The target is FhaA, an FHA domain-containing protein from Streptomyces, and the sequence used here may cover only one domain of it.

Target sequence: MPSAPPPGRPGGYGYPQPAGGQQPPAAPAPGGRTRHWIEINGTRHQISHATLVLGRSTEADVRIDDPGVSRRHCEIRTGTPSTIQDLGSTNGIVVDGQHTTRATLRDGSRIVVGSTTVIYRQAEG

The starting design, a 63-residue minibinder, has the sequence: QYYYFDDFDGLRGIIYDIEINLRHLRRKLRRGPEDDENTRALRTAYNYQERRYREYRRRLARQ

Backbone model:
Amino acid sequence: MPSAPPPGRPGGYGYPQPAGGQQPPAAPAPGGRTRHWIEINGTRHQISHATLVLGRSTEADVRIDDPGVSRRHCEIRTGTPSTIQDLGSTNGIVVDGQHTTRATLRDGSRIVVGSTTVIYRQAEG
Amino acid sequence: QYYYFDDFDGLRGIIYDIEINLRHLRRKLRRGPEDDENTRALRTAYNYQERRYREYRRRLARQ
């Protein structure tokens, strides 16, 4: 008395997942835990610590291969709000259309260092 | 001597770095997409560096 498999998935009952295989969504990160990252040319770089240094040197947390970028160019500090600080770079920073030495950041803030655009991102949970 | 001793932190070093940055910004602005947010951001950076370039050239000329 064979039971028919459901249509369209004959080998699919190598168990799509066991009863314990459903992944309950992890509890969302608490509302106060904000994830932070930057995007450079479509590539994401997580900000896993309180700060992230951008620069041309291998000493930077994120290396930018751009001759207009200083070895240690600027630093993003995560917080409420996150901020960016020029670290004494030769060519400075432009944040959301303003050249400055320090600025607050919001999701989608555009930062130009040298000729490279860096997009700051943050998201709850 | 102080200005020339292997150190690009002096006025001439700053001007050189600005010139390199302007060259790369100009190239991206010529070859990049039509008017959009990234082009506008790069143009702002270009205008800023062009103003800096003129100021540092004036300071060097006074030396």
């Amino acid at each position: 008395m064979p039971s028919a498999p459901p249509p369209g998935r004959p080998g699919g009952y190598g168990y799509p997942q066991p009863a314990g295989g459903q992944q309950p969504p992890a509890a969302p990160a608490p509302g106060g835990r904000t994830r932070h990252w930057i995007e450079i040319n479509g590539t994401r770089h997580q900000i896993s610590h309180a700060t992230l240094v951008l620069g041309r040197s291998t000493e930077a947390d994120v290396r930018i291969d751009d001759p207009g970028v200083s070895r240690r160019h600027c630093e993003i500090r995560t917080g409420t709000p996150s901020t960016i600080q020029d670290l004494g770079s030769t060519n400075g920073i432009v944040v959301d259309g303003q050249h400055t030495t320090r600025a607050t950041l919001r999701d989608g803030s555009r930062i130009v260092v040298g000729s490279t655009t860096v997009i700051y991102r943050q998201a709850e949970g | 001597q102080y200005y020339y001793f292997d150190d690009f932190d002096g006025l001439r070093g700053i001007i050189y770095d600005i010139e390199i940055n302007l060259r790369h910004l100009r190239r991206k602005l010529r070859r990049g997409p039509e008017d959009d947010e990234n082009t506008r951001a790069l143009r702002t950076a270009y205008n800023y560096q062009e103003r800096r370039y003129r100021e540092y050239r004036r300071r060097l000329a006074r030396q």

The site on the target combines loops, which carry Pro67, Gly68, Thr90, Asn91, Val94, Gly97, His99, Gly114 and Ser115, with strands that include Arg110, Val112 and Thr117. The binder lays two helices across this surface. Helix 1 meets only the loops, while helix 2 reaches both loops and strands. All structures and binding effects described here are computed rather than measured, and they may be mistaken. Each candidate is a mutant of the incumbent, the best design so far, and is compared with it.

The first candidate changes binder Asn38 to Lys. The asparagine sits in helix 2 and hydrogen bonds to target Thr117. The predicted effect is strongly negative, and the starting design remains the incumbent. The model finds no reliable placement for the mutant, so its contacts cannot be read. Lysine may be too long to reproduce the hydrogen bond, and it would bring a positive charge near target Arg110.

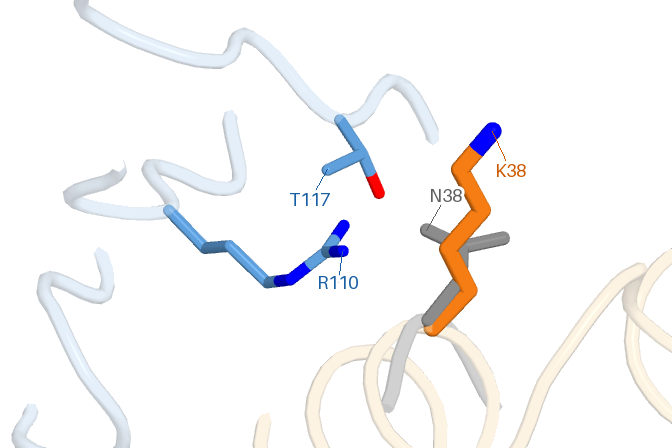
Asn38 to Lys, laid onto the earlier design's pose near target Arg110 and Thr117, with the old side chain in gray, the new one in orange and target residues in blue. Only one of the repeated predictions is pictured each time, with dashes for its possible hydrogen bonds; the text counts only contacts that most of the models share.

One turn along helix 2, binder Leu42 rests against target Ser115, and the next mutation is Leu42 to Asn. By the model, this candidate is far less likely to bind, and it is dropped. Here too the docking is uncertain. Asparagine is close to leucine in size but polar, which suggests that the position needs a nonpolar surface.

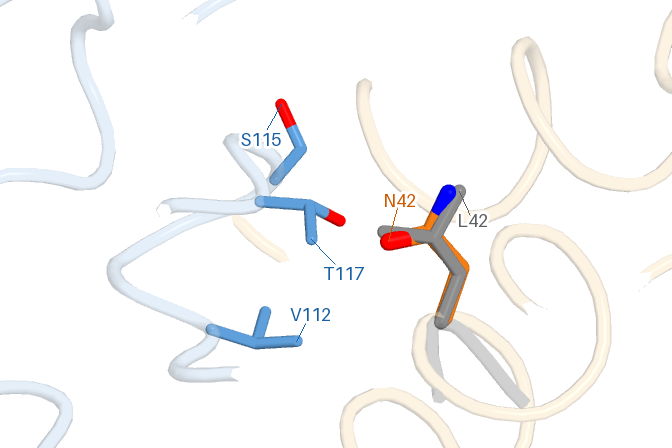
Leu42 to Asn, overlaid on the earlier pose, with target Val112, Ser115 and Thr117.

In helix 1, binder Ile18 only grazes target Asn91. Changing Ile18 to Leu is expected to reduce affinity sharply, so isoleucine stays. No dependable complex emerges. The two residues differ only in where the side chain branches, and so faint a target contact does not account for the loss.

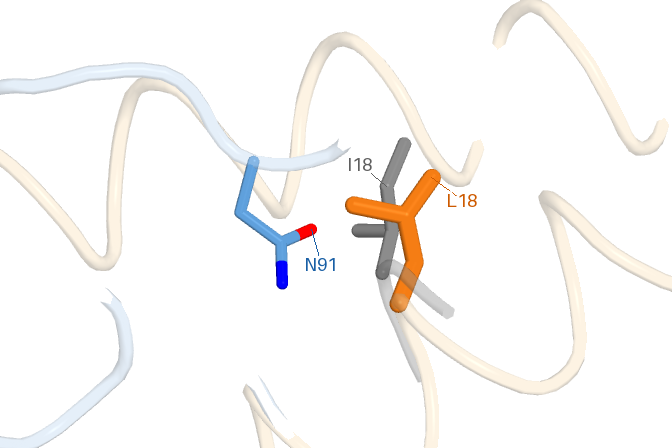
Ile18 to Leu beside target Asn91.

The neighboring binder residue, Asp17, lies against target Thr90, and the candidate here is Asp17 to His. The predicted effect is positive, and this design becomes the incumbent. His17 lies against the same threonine, with no new partner. A largely neutral ring may cover Thr90 better than a carboxylate, which is costly to shield from water, although the contacts alone do not establish this.

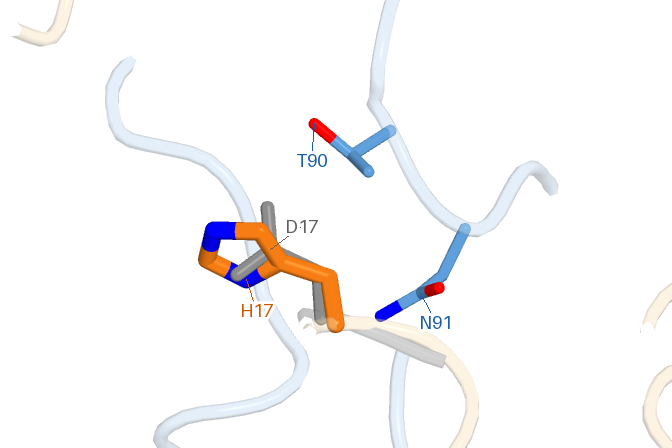
Asp17 to His with target Thr90 and Asn91.

With His17 in place, the binder is next changed from Asn38 to Tyr. In the incumbent, the asparagine both touches target Thr117 and hydrogen bonds to it. The model rates the candidate less likely to bind, and it is set aside. Tyr38 contacts Thr117 and reaches target Ile119, but the hydrogen bond is gone and the binder shifts on the target. Taken with the lysine result, this suggests that a compact polar side chain fits here better than a long or bulky one.

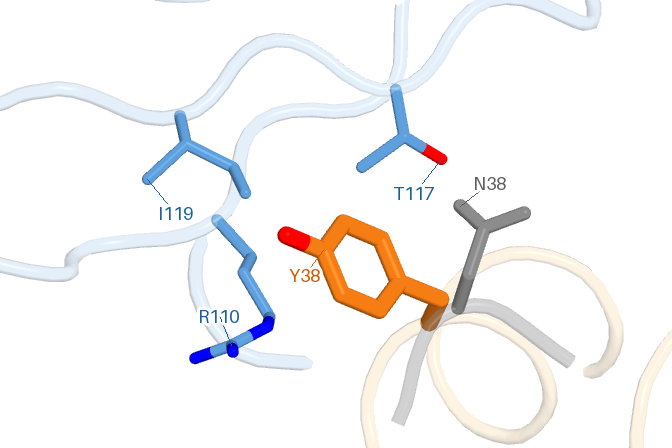
Asn38 to Tyr among target Arg110, Thr117 and Ile119.

Another candidate changes binder Leu42 to Phe, again replacing the leucine that leans on target Ser115. Affinity is expected to fall, and leucine is retained. The ring touches both Ser115 and target Val112, but other contacts suffer. Binder Lys28 loses its hydrogen bond to the Ser115 backbone, binder Ala45 leaves Val112, and binder Asn38 switches its hydrogen bond from target Thr117 to Arg110. Phenylalanine does less predicted harm than asparagine, consistent with a nonpolar position that has limited room.

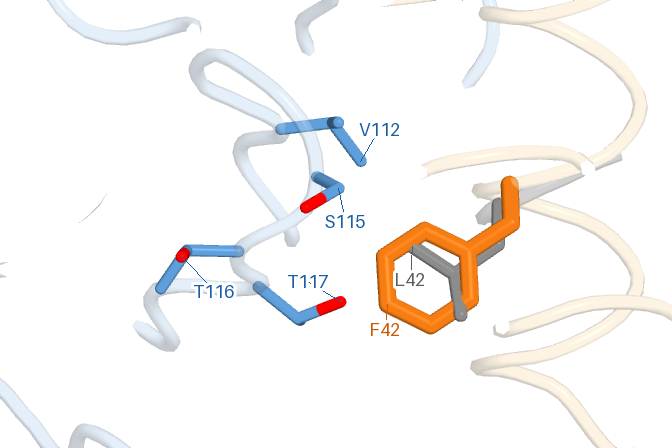
Leu42 to Phe with target Val112, Ser115, Thr116 and Thr117.

Binder Leu25 contacts target Ser115 from helix 1. For Leu25 to Phe, the predicted effect is large and negative, and the incumbent stands. The model cannot settle on a bound arrangement. A plausible cause is that the rigid ring does not fit where the helix passes close to the target loop.

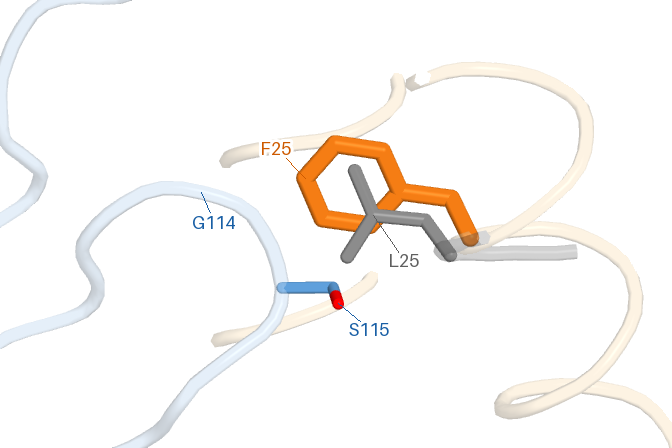
Leu25 to Phe next to target Gly114 and Ser115.

The same leucine, with its contact to target Ser115, is then replaced by the mutation Leu25 to Tyr. This candidate is also much less likely to bind, by the model, and is discarded. Its placement is again unreliable. Adding a hydroxyl that could pair with the serine brings no rescue, so aromatic bulk is the likely problem in both cases.

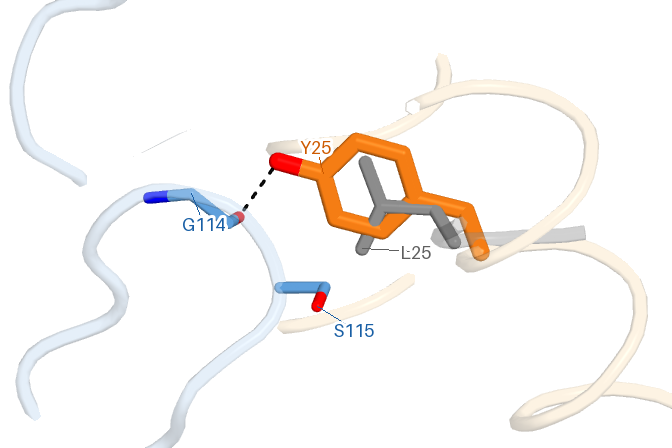
Leu25 to Tyr next to target Gly114 and Ser115.

On helix 2, binder Tyr48 lies against target His99. The mutation Tyr48 to Gln is expected to reduce affinity greatly and is not carried forward. Gln48 still reaches His99, and binder Lys28 even gains a hydrogen bond to target Ser115. Keeping the contact is evidently not enough. The broad, rigid tyrosine ring probably covers the histidine in a way that a slender, flexible amide cannot.

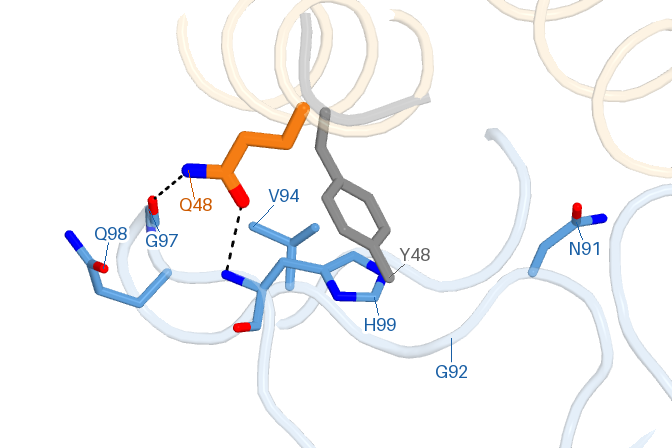
Tyr48 to Gln with nearby target residues, including Asn91, Val94, Gly97 and His99.

Binder Lys28, in helix 1, touches target Ser115 and hydrogen bonds to its backbone. When the mutation is Lys28 to His, the predicted effect is negative, so lysine is kept. His28 makes a hydrogen bond to Ser115, but the backbone bond and the packing both disappear. Lysine's longer chain seems better able to lie along the loop while delivering a donor to the backbone.

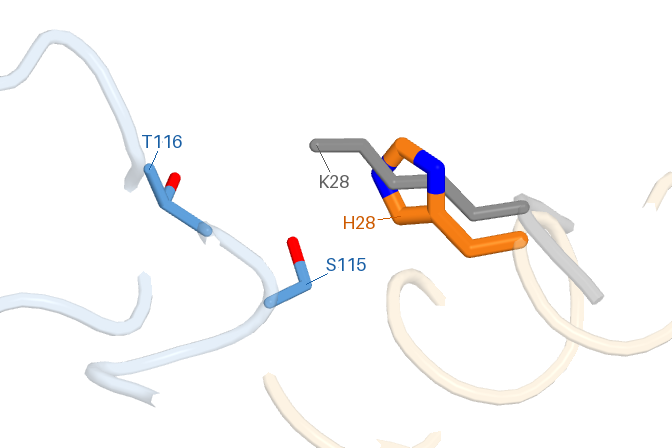
Lys28 to His with target Ser115 and Thr116.

In helix 2, binder Glu37 rests on target Arg110 and forms a salt bridge with it. The candidate Glu37 to Leu is about as likely to bind as the incumbent, by the model, and does not replace it. Leu37 keeps the packing and gives up the charge pairing. The salt bridge may contribute little, as is common for pairs exposed to water, or nonpolar contact may compensate for its loss.

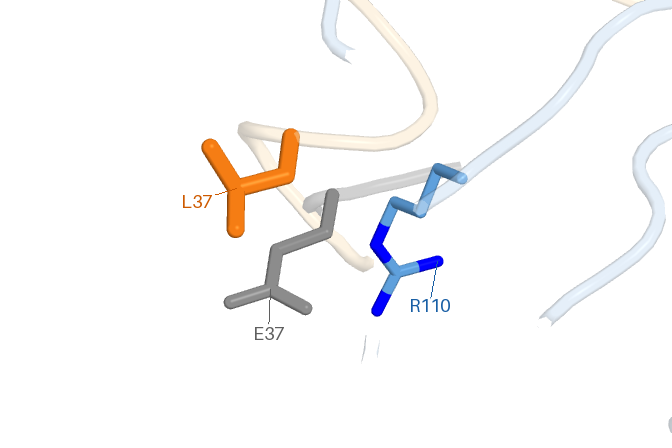
Glu37 to Leu beside target Arg110.

The next mutation is binder His24 to Arg, where the histidine on helix 1 sits against target Pro67. The change is expected to reduce affinity and is rejected. Arg24 preserves the proline contact and adds a salt bridge to target Asp66, so the contacts do not readily explain the result. A flat ring may simply suit proline better, while the new charge pair may not repay the cost of restraining a flexible arginine.

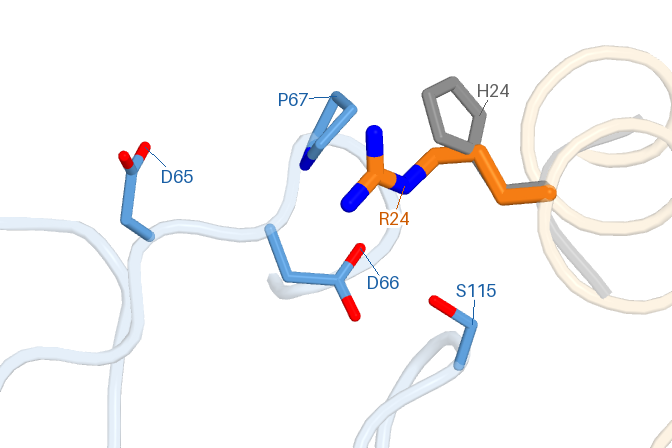
His24 to Arg with target Asp65, Asp66, Pro67 and Ser115.

Binder Arg52, in helix 2, hydrogen bonds to the backbone of target Thr90. With Arg52 to Glu, the design is far less likely to bind, by the model, and arginine remains. No trustworthy bound structure is obtained. Arginine presumably donates its hydrogen bond to a backbone carbonyl, whereas glutamate is shorter, negatively charged and normally only an acceptor.

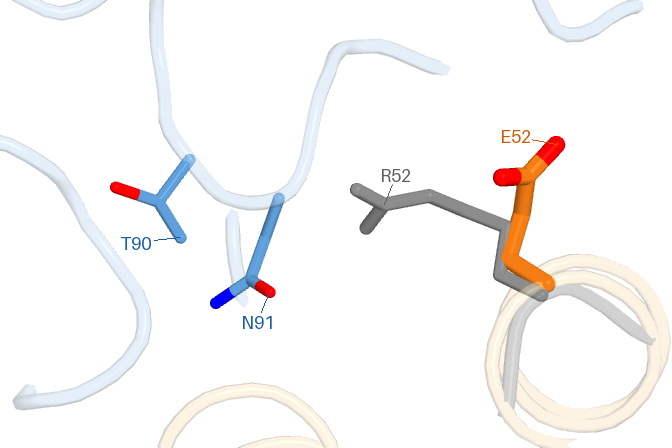
Arg52 to Glu, superimposed on the earlier pose, with target Thr90 and Asn91.

Binder Ile18 to Leu is now tested alongside His17, with the isoleucine still making only marginal contact with target Asn91. The predicted effect is once more strongly negative, and the incumbent is unchanged. This time the complex can be inspected. Leu18 just brushes Asn91, and binder Gln49 moves its hydrogen bond from the side chain of that residue to its backbone. These small differences do not explain the loss. Isoleucine may instead matter for how the binder's own helices fit together.

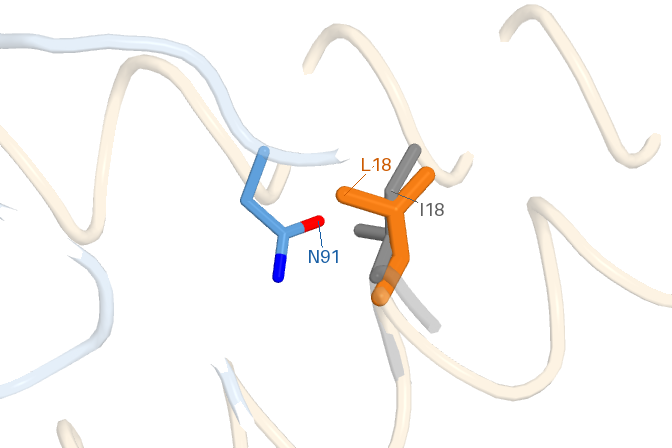
Ile18 to Leu, in the His17 design, beside target Asn91.

A further candidate changes binder Glu37 to Pro, replacing the residue that packs and pairs with target Arg110. This mutation is expected to enhance affinity, and the design carrying His17 and Pro37 becomes the incumbent. Pro37 touches Arg110 without a salt bridge, and binder Asn38 now hydrogen bonds to Arg110 instead of target Thr117. Since leucine makes no predicted difference, removing the charge is unlikely to be the whole reason. Proline is often well suited to the first turn of a helix and may steady the start of helix 2. The Asn38 switch is not sufficient by itself, as it also accompanies Leu42 to Phe.

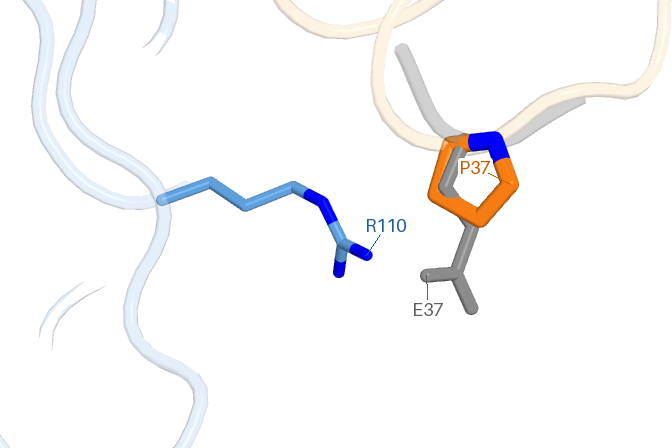
Glu37 to Pro beside target Arg110.

Binder Thr44, in the middle of helix 2, contacts target Gly97 in the incumbent. The model finds Thr44 to Ala more likely to bind, and the mutation is adopted. Ala44 keeps the Gly97 contact, while binder Ala45 and Tyr48 both gain contact with target Val94. Binder Gln49 gives up its packing and side-chain hydrogen bond with target Asn91 and bonds to the backbone instead. Alanine is smaller than threonine and more favorable in a helix, so it probably lets helix 2 settle closer to the target.

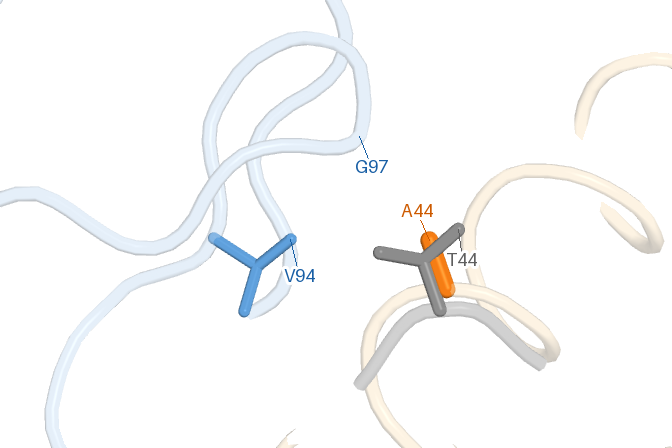
Thr44 to Ala with target Val94 and Gly97.

The best design overall carries Asp17 to His, Glu37 to Pro and Thr44 to Ala. By the model, it is much more likely to bind than the starting design, and its interface is predicted with confidence.

Final sequence: QYYYFDDFDGLRGIIYHIEINLRHLRRKLRRGPEDDPNTRALRAAYNYQERRYREYRRRLARQ

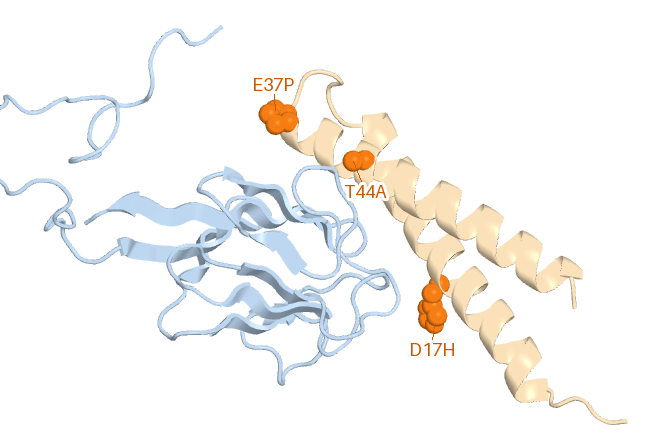
The whole final complex, with the target in pale blue, the binder in pale orange and the side chains that differ from the start as orange spheres.

On helix 1, the predictions favor a binder with histidine rather than aspartate at position 17 against target Thr90, and histidine at 24 against target Pro67. They favor leucine at 25 and lysine at 28 around target Ser115, with the lysine reaching its backbone. Isoleucine is preferred at 18 despite its minimal contact. Binder Ile20 on target Pro67 and binder Asn21, which hydrogen bonds to the target Gly114 backbone, also belong to the interface but are untested.

On helix 2, the predictions favor proline at 37 and a compact hydrogen-bonding asparagine at 38, both facing target Arg110, then leucine at 42 against target Val112 and Ser115. A small alanine at 44 suits target Gly97, beside the binder's Ala45 on target Val94 and Val112. Position 48 calls for tyrosine, which in the final model covers target Val94 and His99 and hydrogen bonds to the histidine. Position 52 calls for a long donor such as arginine, which joins binder Gln49 in hydrogen bonding to the target loop at Thr90 and Asn91.

The predictions disfavor aromatic rings at binder positions 25 and 42, a polar amide at 42 or 48, long or bulky residues at 38, a shorter reach at 28 and a negative charge at 52. Salt bridges appear to count for little at the two positions tested, so close fit and well-placed hydrogen bonds are the better guide to predicted binding at this site.